The target is an archaeal thioredoxin.

Target sequence: MRRRAAASSPPVSEPVKVTDSNFNKVIKSSPLVVIDCWAPWCAPCRMMAPIIDELAKEYAGKILFGKLNVDENPRTPIQFQIMSIPTLLVFKDGSLVDRIIGAMPKRLLEQRLAKHLRT

Starting minibinder sequence: EEEEEEEEEYGEEDVADHLRFIIRMLRKYLRLLKDLGDDELEYIIRRLIRRVEEAMAGGPNDRKLLKKLKKLLRKFIEKLLRKLEEEEEEDQ

All structures and changes in binding described here come from computation, not from measurement.

## Mutant 1

The binder's mutations are Arg24 to His in helix 1 and Leu73 to Phe in helix 3. The original side chains rest against the target's Trp41 and Met83, respectively.

Predicted affinity rises sharply, and this mutant becomes the template for further changes. His24 keeps the packing on Trp41 and adds a hydrogen bond to it, while Phe73 stays against Met83. Rings plausibly suit both the flat indole and the flexible, sulfur-containing methionine, but the two contributions cannot be separated.

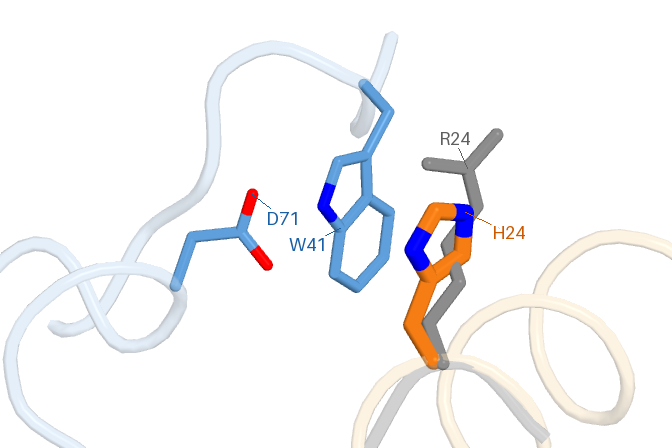
Arg24 to His near the target's Trp41 and Asp71, with the old side chain in gray, the new one in orange and target residues in blue. Throughout, dashed lines are the polar contacts of just the one model drawn; only those that persist from model to model count as bonds in the text.

## Mutant 2

Lys70 to Arg and Glu78 to Pro both fall in helix 3, where the old residues graze the target's Met83 and Gln81, respectively.

Predicted binding is far weaker, and the template is unchanged. The mutant has no reliable bound position, so its contacts cannot be read. Proline is the likelier culprit because it disrupts a helix's backbone hydrogen bonding, though it is not tested alone.

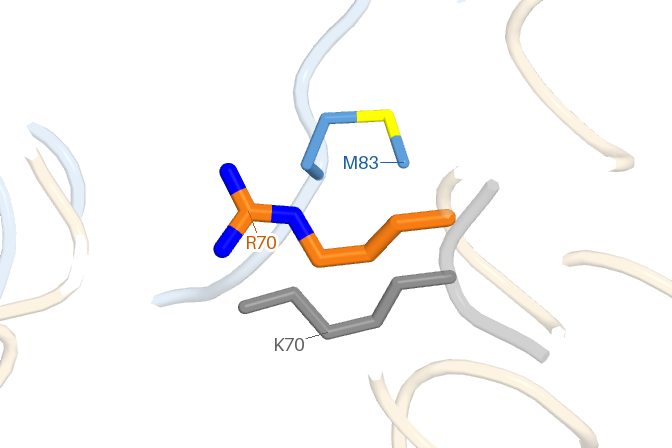
Lys70 to Arg near the target's Met83, with the mutant overlaid on the template's pose.

## Mutant 3

Arg20 to Ala in helix 1 is paired with Leu80 to Arg in helix 3. Arg20 brushes the target's Trp41, and Leu80 lies against its Ile78.

The pair is expected to reduce affinity greatly and is discarded. No dependable binding arrangement emerges. Placing a charge against hydrophobic Ile78 is probably costly, and shortening residue 20 may add to the loss.

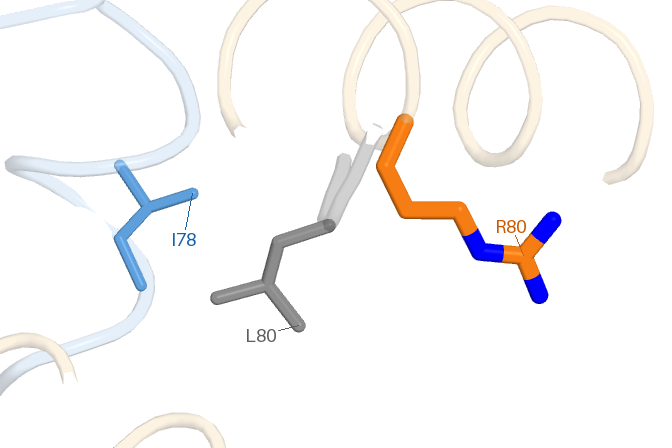
Leu80 to Arg beside the target's Ile78.

## Mutant 4

Helix 1 receives Arg20 to Asp and Lys28 to Tyr. Arg20 lightly contacts the target's Trp41, while Lys28 sits against its Asp71.

Predicted affinity falls steeply, so neither is kept. Asp20 makes no lasting contact, and Tyr28 packs against the target's Asp71 and Pro74. Losing a positive charge beside acidic Asp71 may outweigh that packing, although the charge reversal at position 20 could also be responsible.

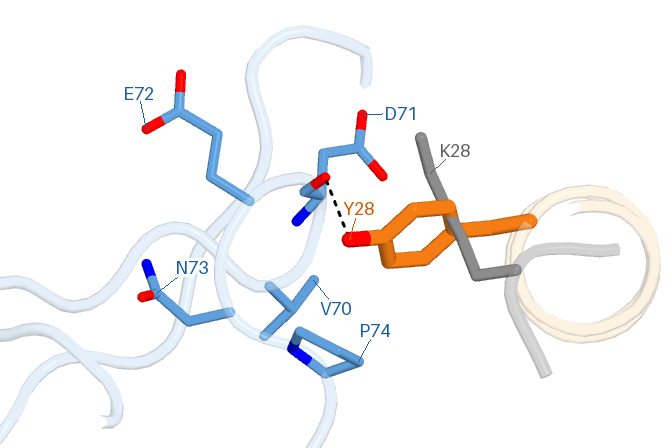
Lys28 to Tyr near the target's Val70, Asp71, Glu72, Asn73 and Pro74.

## Mutant 5

Asp17 to Ala alters a residue early in helix 1 that just reaches the target's Pro44.

The mutation is predicted to diminish binding and is dropped. Ala17 has no consistent target contact. So faint a contact seems too little to explain the loss, and the carboxylate may matter in itself, since negative charge often stabilizes the start of a helix.

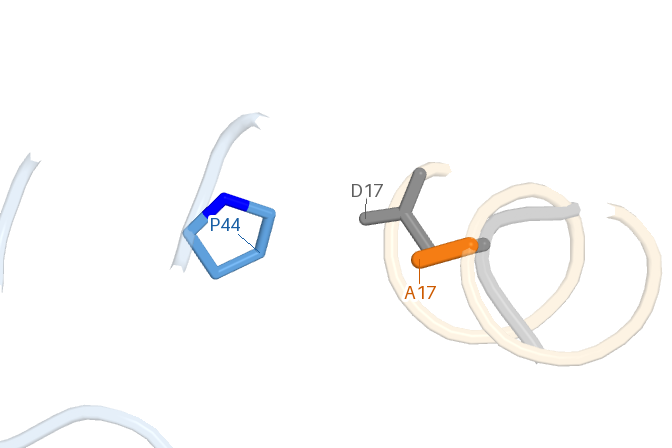
Asp17 to Ala near the target's Pro44.

## Mutant 6

Leu81 to Val shortens a helix 3 side chain that leans on the target's Ile78.

Predicted binding is weaker, and the template keeps leucine. Val81 still packs against Ile78, so the contacts offer no clear explanation. The smaller side chain may fit less snugly in this particular template.

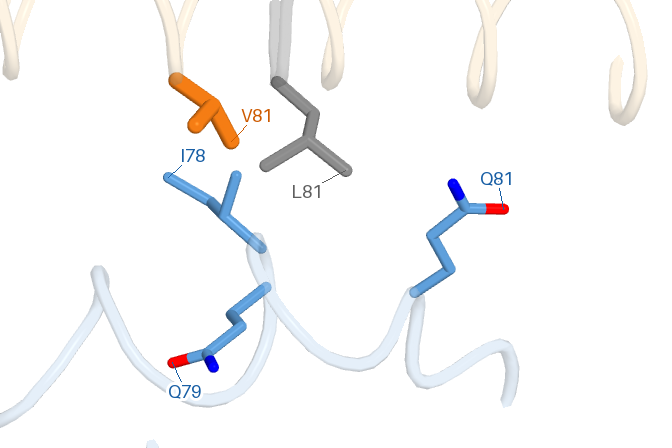
Leu81 to Val near the target's Ile78, Gln79 and Gln81.

## Mutant 7

Phe76 to Val replaces a helix 3 residue with no regular contact with the target.

This change is expected to enhance affinity, and the mutant becomes the template. Val76 also stays clear of the target, but the binder's Leu32 and Leu84 now pack against the target's Arg75, and its Glu87 forms a salt bridge with that arginine. Removing the bulky ring may let the helices settle differently against the target.

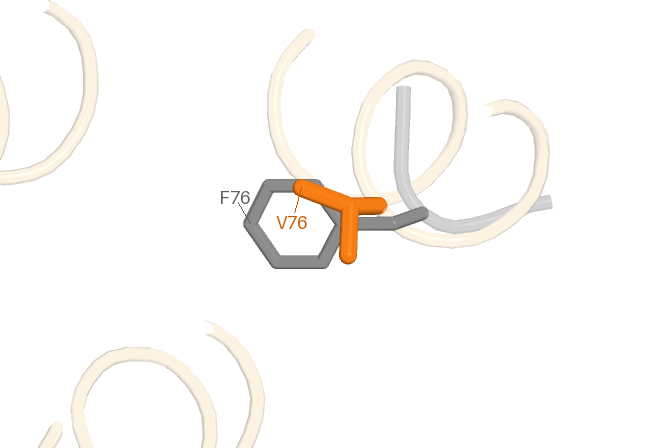
Phe76 to Val, with no target residue close enough to show.

## Mutant 8

Asp17 to Ile puts a branched hydrophobic side chain in helix 1, where aspartate skims the target's Pro44.

Predicted affinity falls, and Asp17 stays. Ile17 does pack against Pro44, but the binder's Lys28 loses its salt bridge to the target's Asp71. With alanine also unfavorable, the position appears to value aspartate's charge or polarity over nonpolar contact.

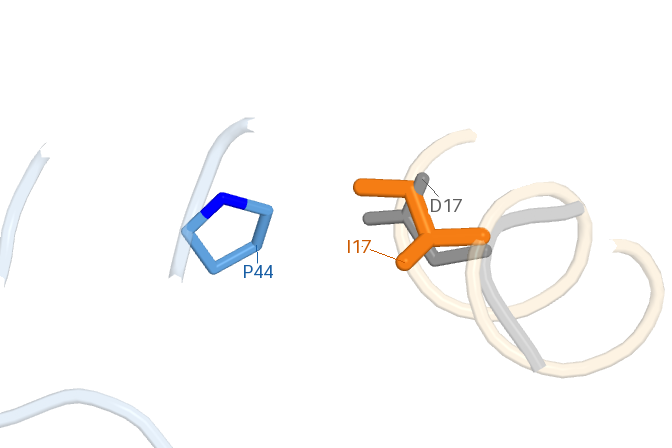
Ile replacing Asp17 beside the target's Pro44.

## Mutant 9

The mutation is His18 to Asn, in helix 1. The histidine hydrogen-bonds to the backbone of the target's Met83.

Predicted binding is essentially unchanged, and the template stands. Asn18 gives up the bond and only grazes the target's Ser84, while the binder's Asp17 settles against the target's Pro44. Either the bond is worth little or the new packing offsets it.

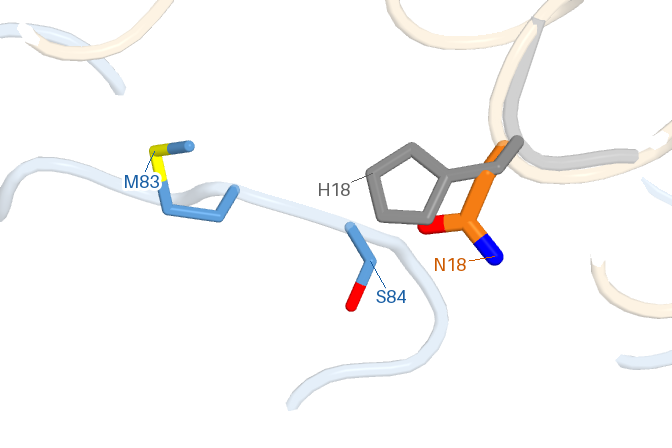
His18 to Asn near the target's Met83 and Ser84.

## Mutant 10

His18 to Asn in helix 1 is combined with Leu81 to Val in helix 3. His18 bonds to the backbone of the target's Met83, and Leu81 now contacts the target's Ile78 and Gln81.

Expected affinity stays about level, and neither mutation is adopted. Asn18 again brushes the target's Ser84, and Val81 retains both of leucine's partners. Since Asn18 alone is neutral, valine seems to cost little here, unlike in mutant 6, which still had Phe76.

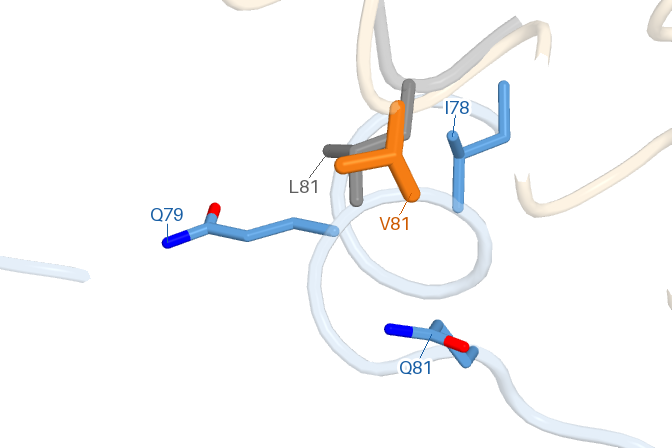
Leu81 to Val beside the target's Ile78, Gln79 and Gln81.

## Mutant 11

Glu13 to Val, in the loop before helix 1, accompanies Leu81 to Val in helix 3. Glu13 has no persistent target contact, while Leu81 rests on the target's Ile78 and Gln81.

Together they are predicted to boost binding, and both enter the template. Val13 remains off the target, and Val81 keeps the same partners. Elsewhere, the binder's Glu7 gains a salt bridge to the target's Arg99 and packs on its Ile101, and the binder's Asp17 meets the target's Pro44. Val13 may reposition the loop, but it is never tested alone.

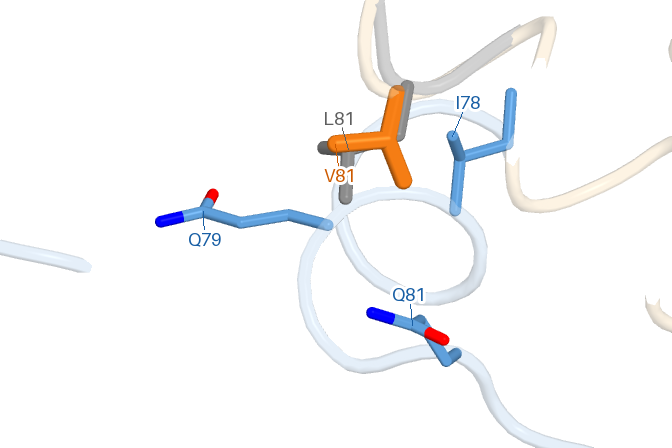
Leu81 to Val with the target's Ile78, Gln79 and Gln81.

## Mutant 12

The mutations are Asp17 to Ala in helix 1 and Lys70 to Leu in helix 3. Asp17 lies against the target's Pro44, and Lys70 is at the edge of its Met83.

Predicted binding weakens, so the template is retained. Leu70 packs on Met83, but Ala17 loses Pro44, and the binder's Glu7 and Glu9 leave the target's strand residues. Ala17 was already unfavorable alone and may account for the decline, leaving the value of Leu70 unknown.

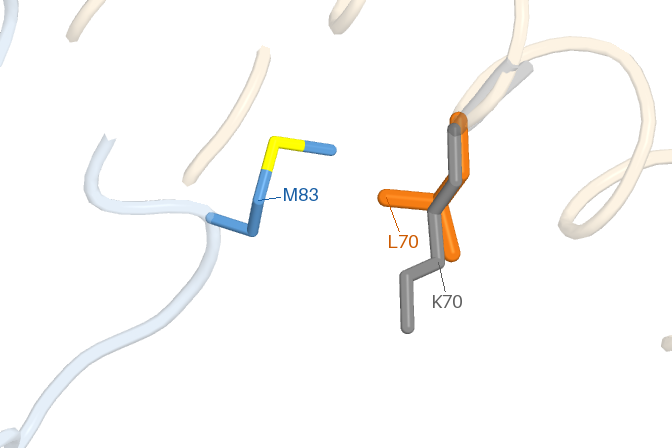
Lys70 to Leu beside the target's Met83.

## Mutant 13

Glu7 to Gly in the N-terminal loop is paired with Lys28 to Glu in helix 1. Glu7 forms a salt bridge with the target's Arg99 and touches its Ile101. Lys28 packs against the target's Asp71, forming a salt bridge to its side chain and a hydrogen bond to its backbone.

The pair is expected to reduce affinity and is set aside. Gly7 scarcely reaches Ile101, and Glu28 brings a negative charge close to Asp71. Both mutations break a charge pairing, so either could contribute.

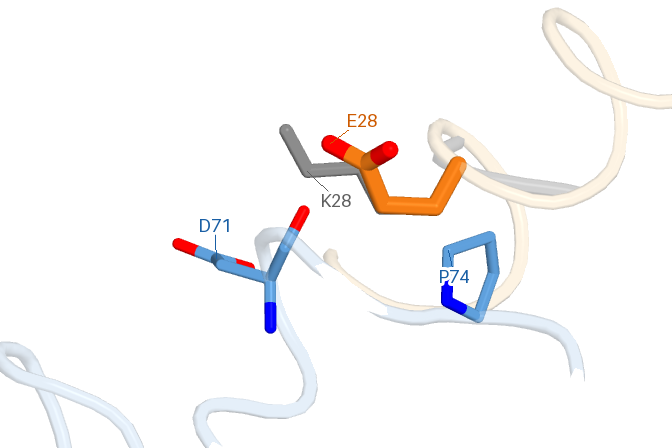
Lys28 to Glu near the target's Asp71 and Pro74.

## Mutant 14

Tyr10 to Ile in the N-terminal loop comes with Met25 to Val in helix 1. Tyr10 makes a backbone-to-backbone hydrogen bond with the target's Ile101 and lies across its Ala103, Met104, Pro105 and Leu108. Met25 contacts the target's Val70 and Pro77.

Predicted affinity drops a long way, and both mutations are rejected. The mutant cannot be placed on the target with confidence. Shorter, branched side chains probably fail to cover these nonpolar patches, though the share of each is unknown.

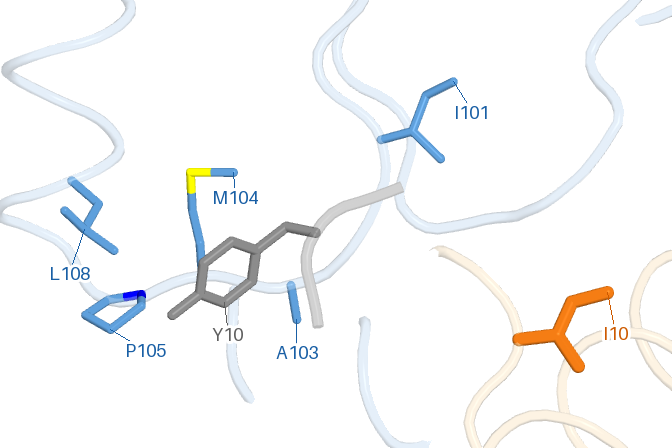
Tyr10 to Ile near the target's Ile101, Ala103, Met104, Pro105 and Leu108, with the mutant overlaid on the template's pose.

## Mutant 15

The N-terminal loop takes Glu7 to Lys and Glu9 to Tyr. Both glutamates contact the target's Ile101, and Glu7 also pairs with its Arg99.

Predicted binding is weaker, and the glutamates remain. Neither new residue holds onto the target. The binder's Tyr10 loses the target's Ile101 and Leu108 and meets its Met47 instead. The binder's His18 bonds to the backbone of the target's Met83, while Asp17 leaves the target's Pro44. Repulsion between Lys7 and Arg99 may help displace the loop.

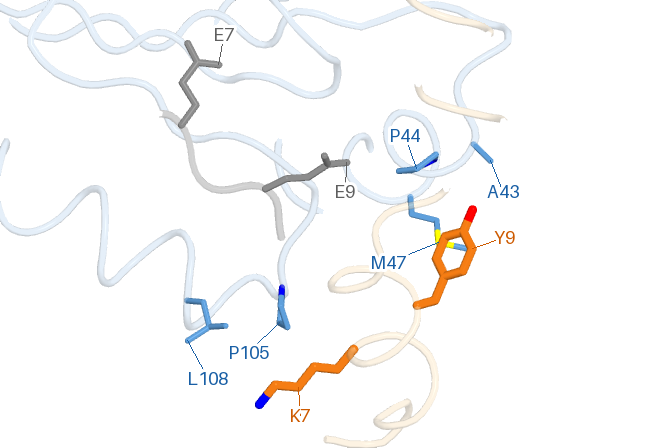
Glu9 to Tyr and Glu7 to Lys with the target's Ala43, Pro44, Met47, Pro105 and Leu108, with the template overlaid on the mutant's pose.

## Mutant 16

Ile45 to Thr changes a helix 2 residue that makes no sustained target contact.

Predicted affinity hardly moves, and the template is kept. Thr45 is likewise away from the interface. The binder's Ile77 gains contact with the target's Ile78, while its Val81 loses the target's Gln81, small shifts that may cancel.

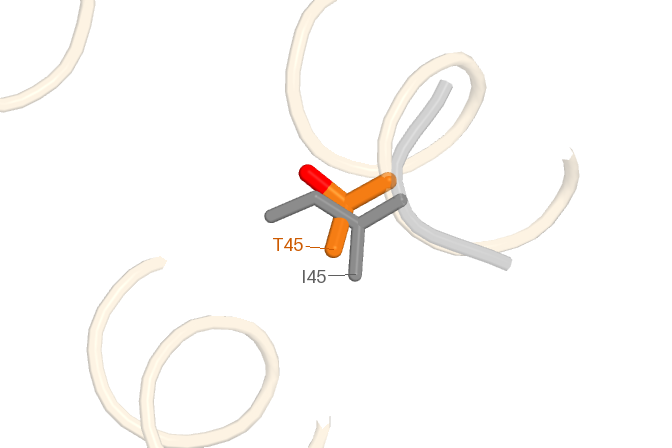
Ile45 to Thr, with no target residue near enough to draw.

## Mutant 17

Tyr10 to Met in the loop joins Lys28 to His in helix 1. Tyr10 bonds to the backbone of the target's Ile101 and covers the patch around its Pro105. Lys28 is salt-bridged to the target's Asp71.

The combination is predicted to diminish binding and is not carried forward. His28 packs against Asp71 and hydrogen-bonds to its backbone and side chain, but forms no salt bridge. Met10 disengages from the target, as do the binder's Glu7 and Glu9. The released loop or the missing charge could explain the result.

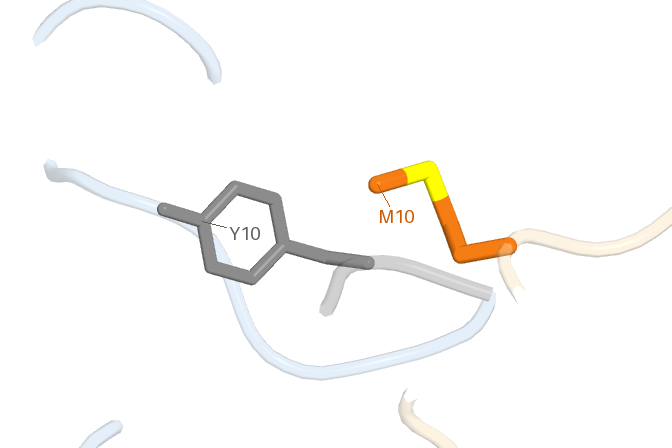
Tyr10 to Met, with the template overlaid on the mutant's pose and no target residue close enough to show.

## Mutant 18

Tyr10 to Met is now made alone, replacing the loop residue that spans the target's Ile101, Ala103, Met104, Pro105 and Leu108.

Predicted affinity falls, and tyrosine stays. Met10 has no stable target contact, the binder's Glu7 loses the target's Arg99 and Ile101, and its Lys28 loses the bond to the backbone of the target's Asp71. The broad ring appears to anchor the loop in a way methionine cannot. This mutation could therefore account for mutant 17 without any cost from His28.

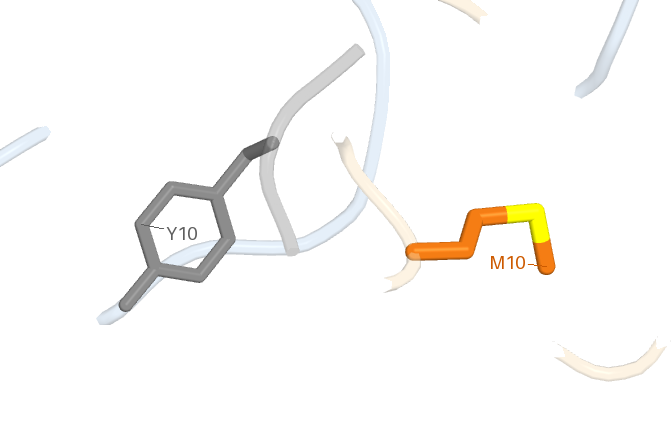
Tyr10 to Met alone, with the template overlaid on the mutant's pose and no target residue within drawing range.

## The final design

The best design is mutant 11, which carries Glu13 to Val, Arg24 to His, Leu73 to Phe, Phe76 to Val and Leu81 to Val. Its predicted binding is far stronger than the starting design's, and its interface is modelled with confidence.

Final sequence: EEEEEEEEEYGEVDVADHLRFIIHMLRKYLRLLKDLGDDELEYIIRRLIRRVEEAMAGGPNDRKLLKKLKKLFRKVIEKLVRKLEEEEEEDQ

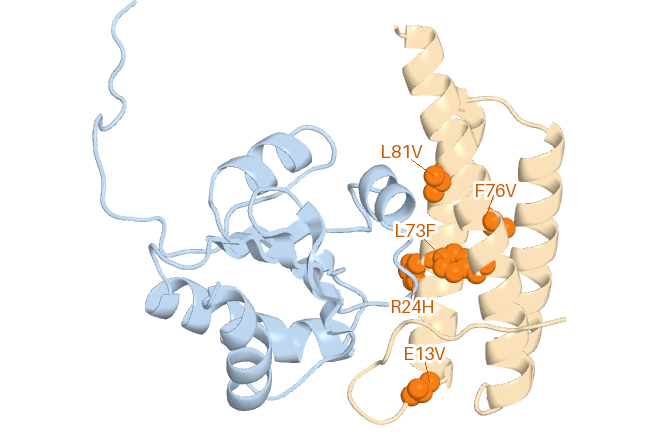
The final complex, with the target in pale blue, the binder in pale orange and side chains that differ from the start as orange spheres.

## What the target favors

The predictions favor aromatic and hydrophobic side chains on the target's nonpolar patches. In binder helix 1, Phe21, which is never varied, spans the target's Trp41 and Ile82 to Ile85. His24 packs against and bonds to the target's Trp41, and Met25 covers its Val70 and Pro77. In helix 3, Phe73 meets the target's Met83, while Leu80, Val81 and Leu84 gather around its Ile78. In the loop, Tyr10's ring covers the patch around the target's Pro105.

Around these, the predictions favor complementary charges: the binder's Glu7, Lys28 and Glu87 face the target's Arg99, Asp71 and Arg75, respectively. Aspartate is preferred at binder position 17. Positions off the interface can matter too, as Val76 shows, whereas the changes tried at 18 and 45 make little difference.

The predictions argue against replacing Tyr10 with a nonaromatic residue or Asp17 with a nonpolar one. On evidence from paired mutations only, they also discourage reversing the charge at binder positions 7 or 28, shortening Arg20 or Met25, placing a charge against the target's Ile78, and putting proline in helix 3.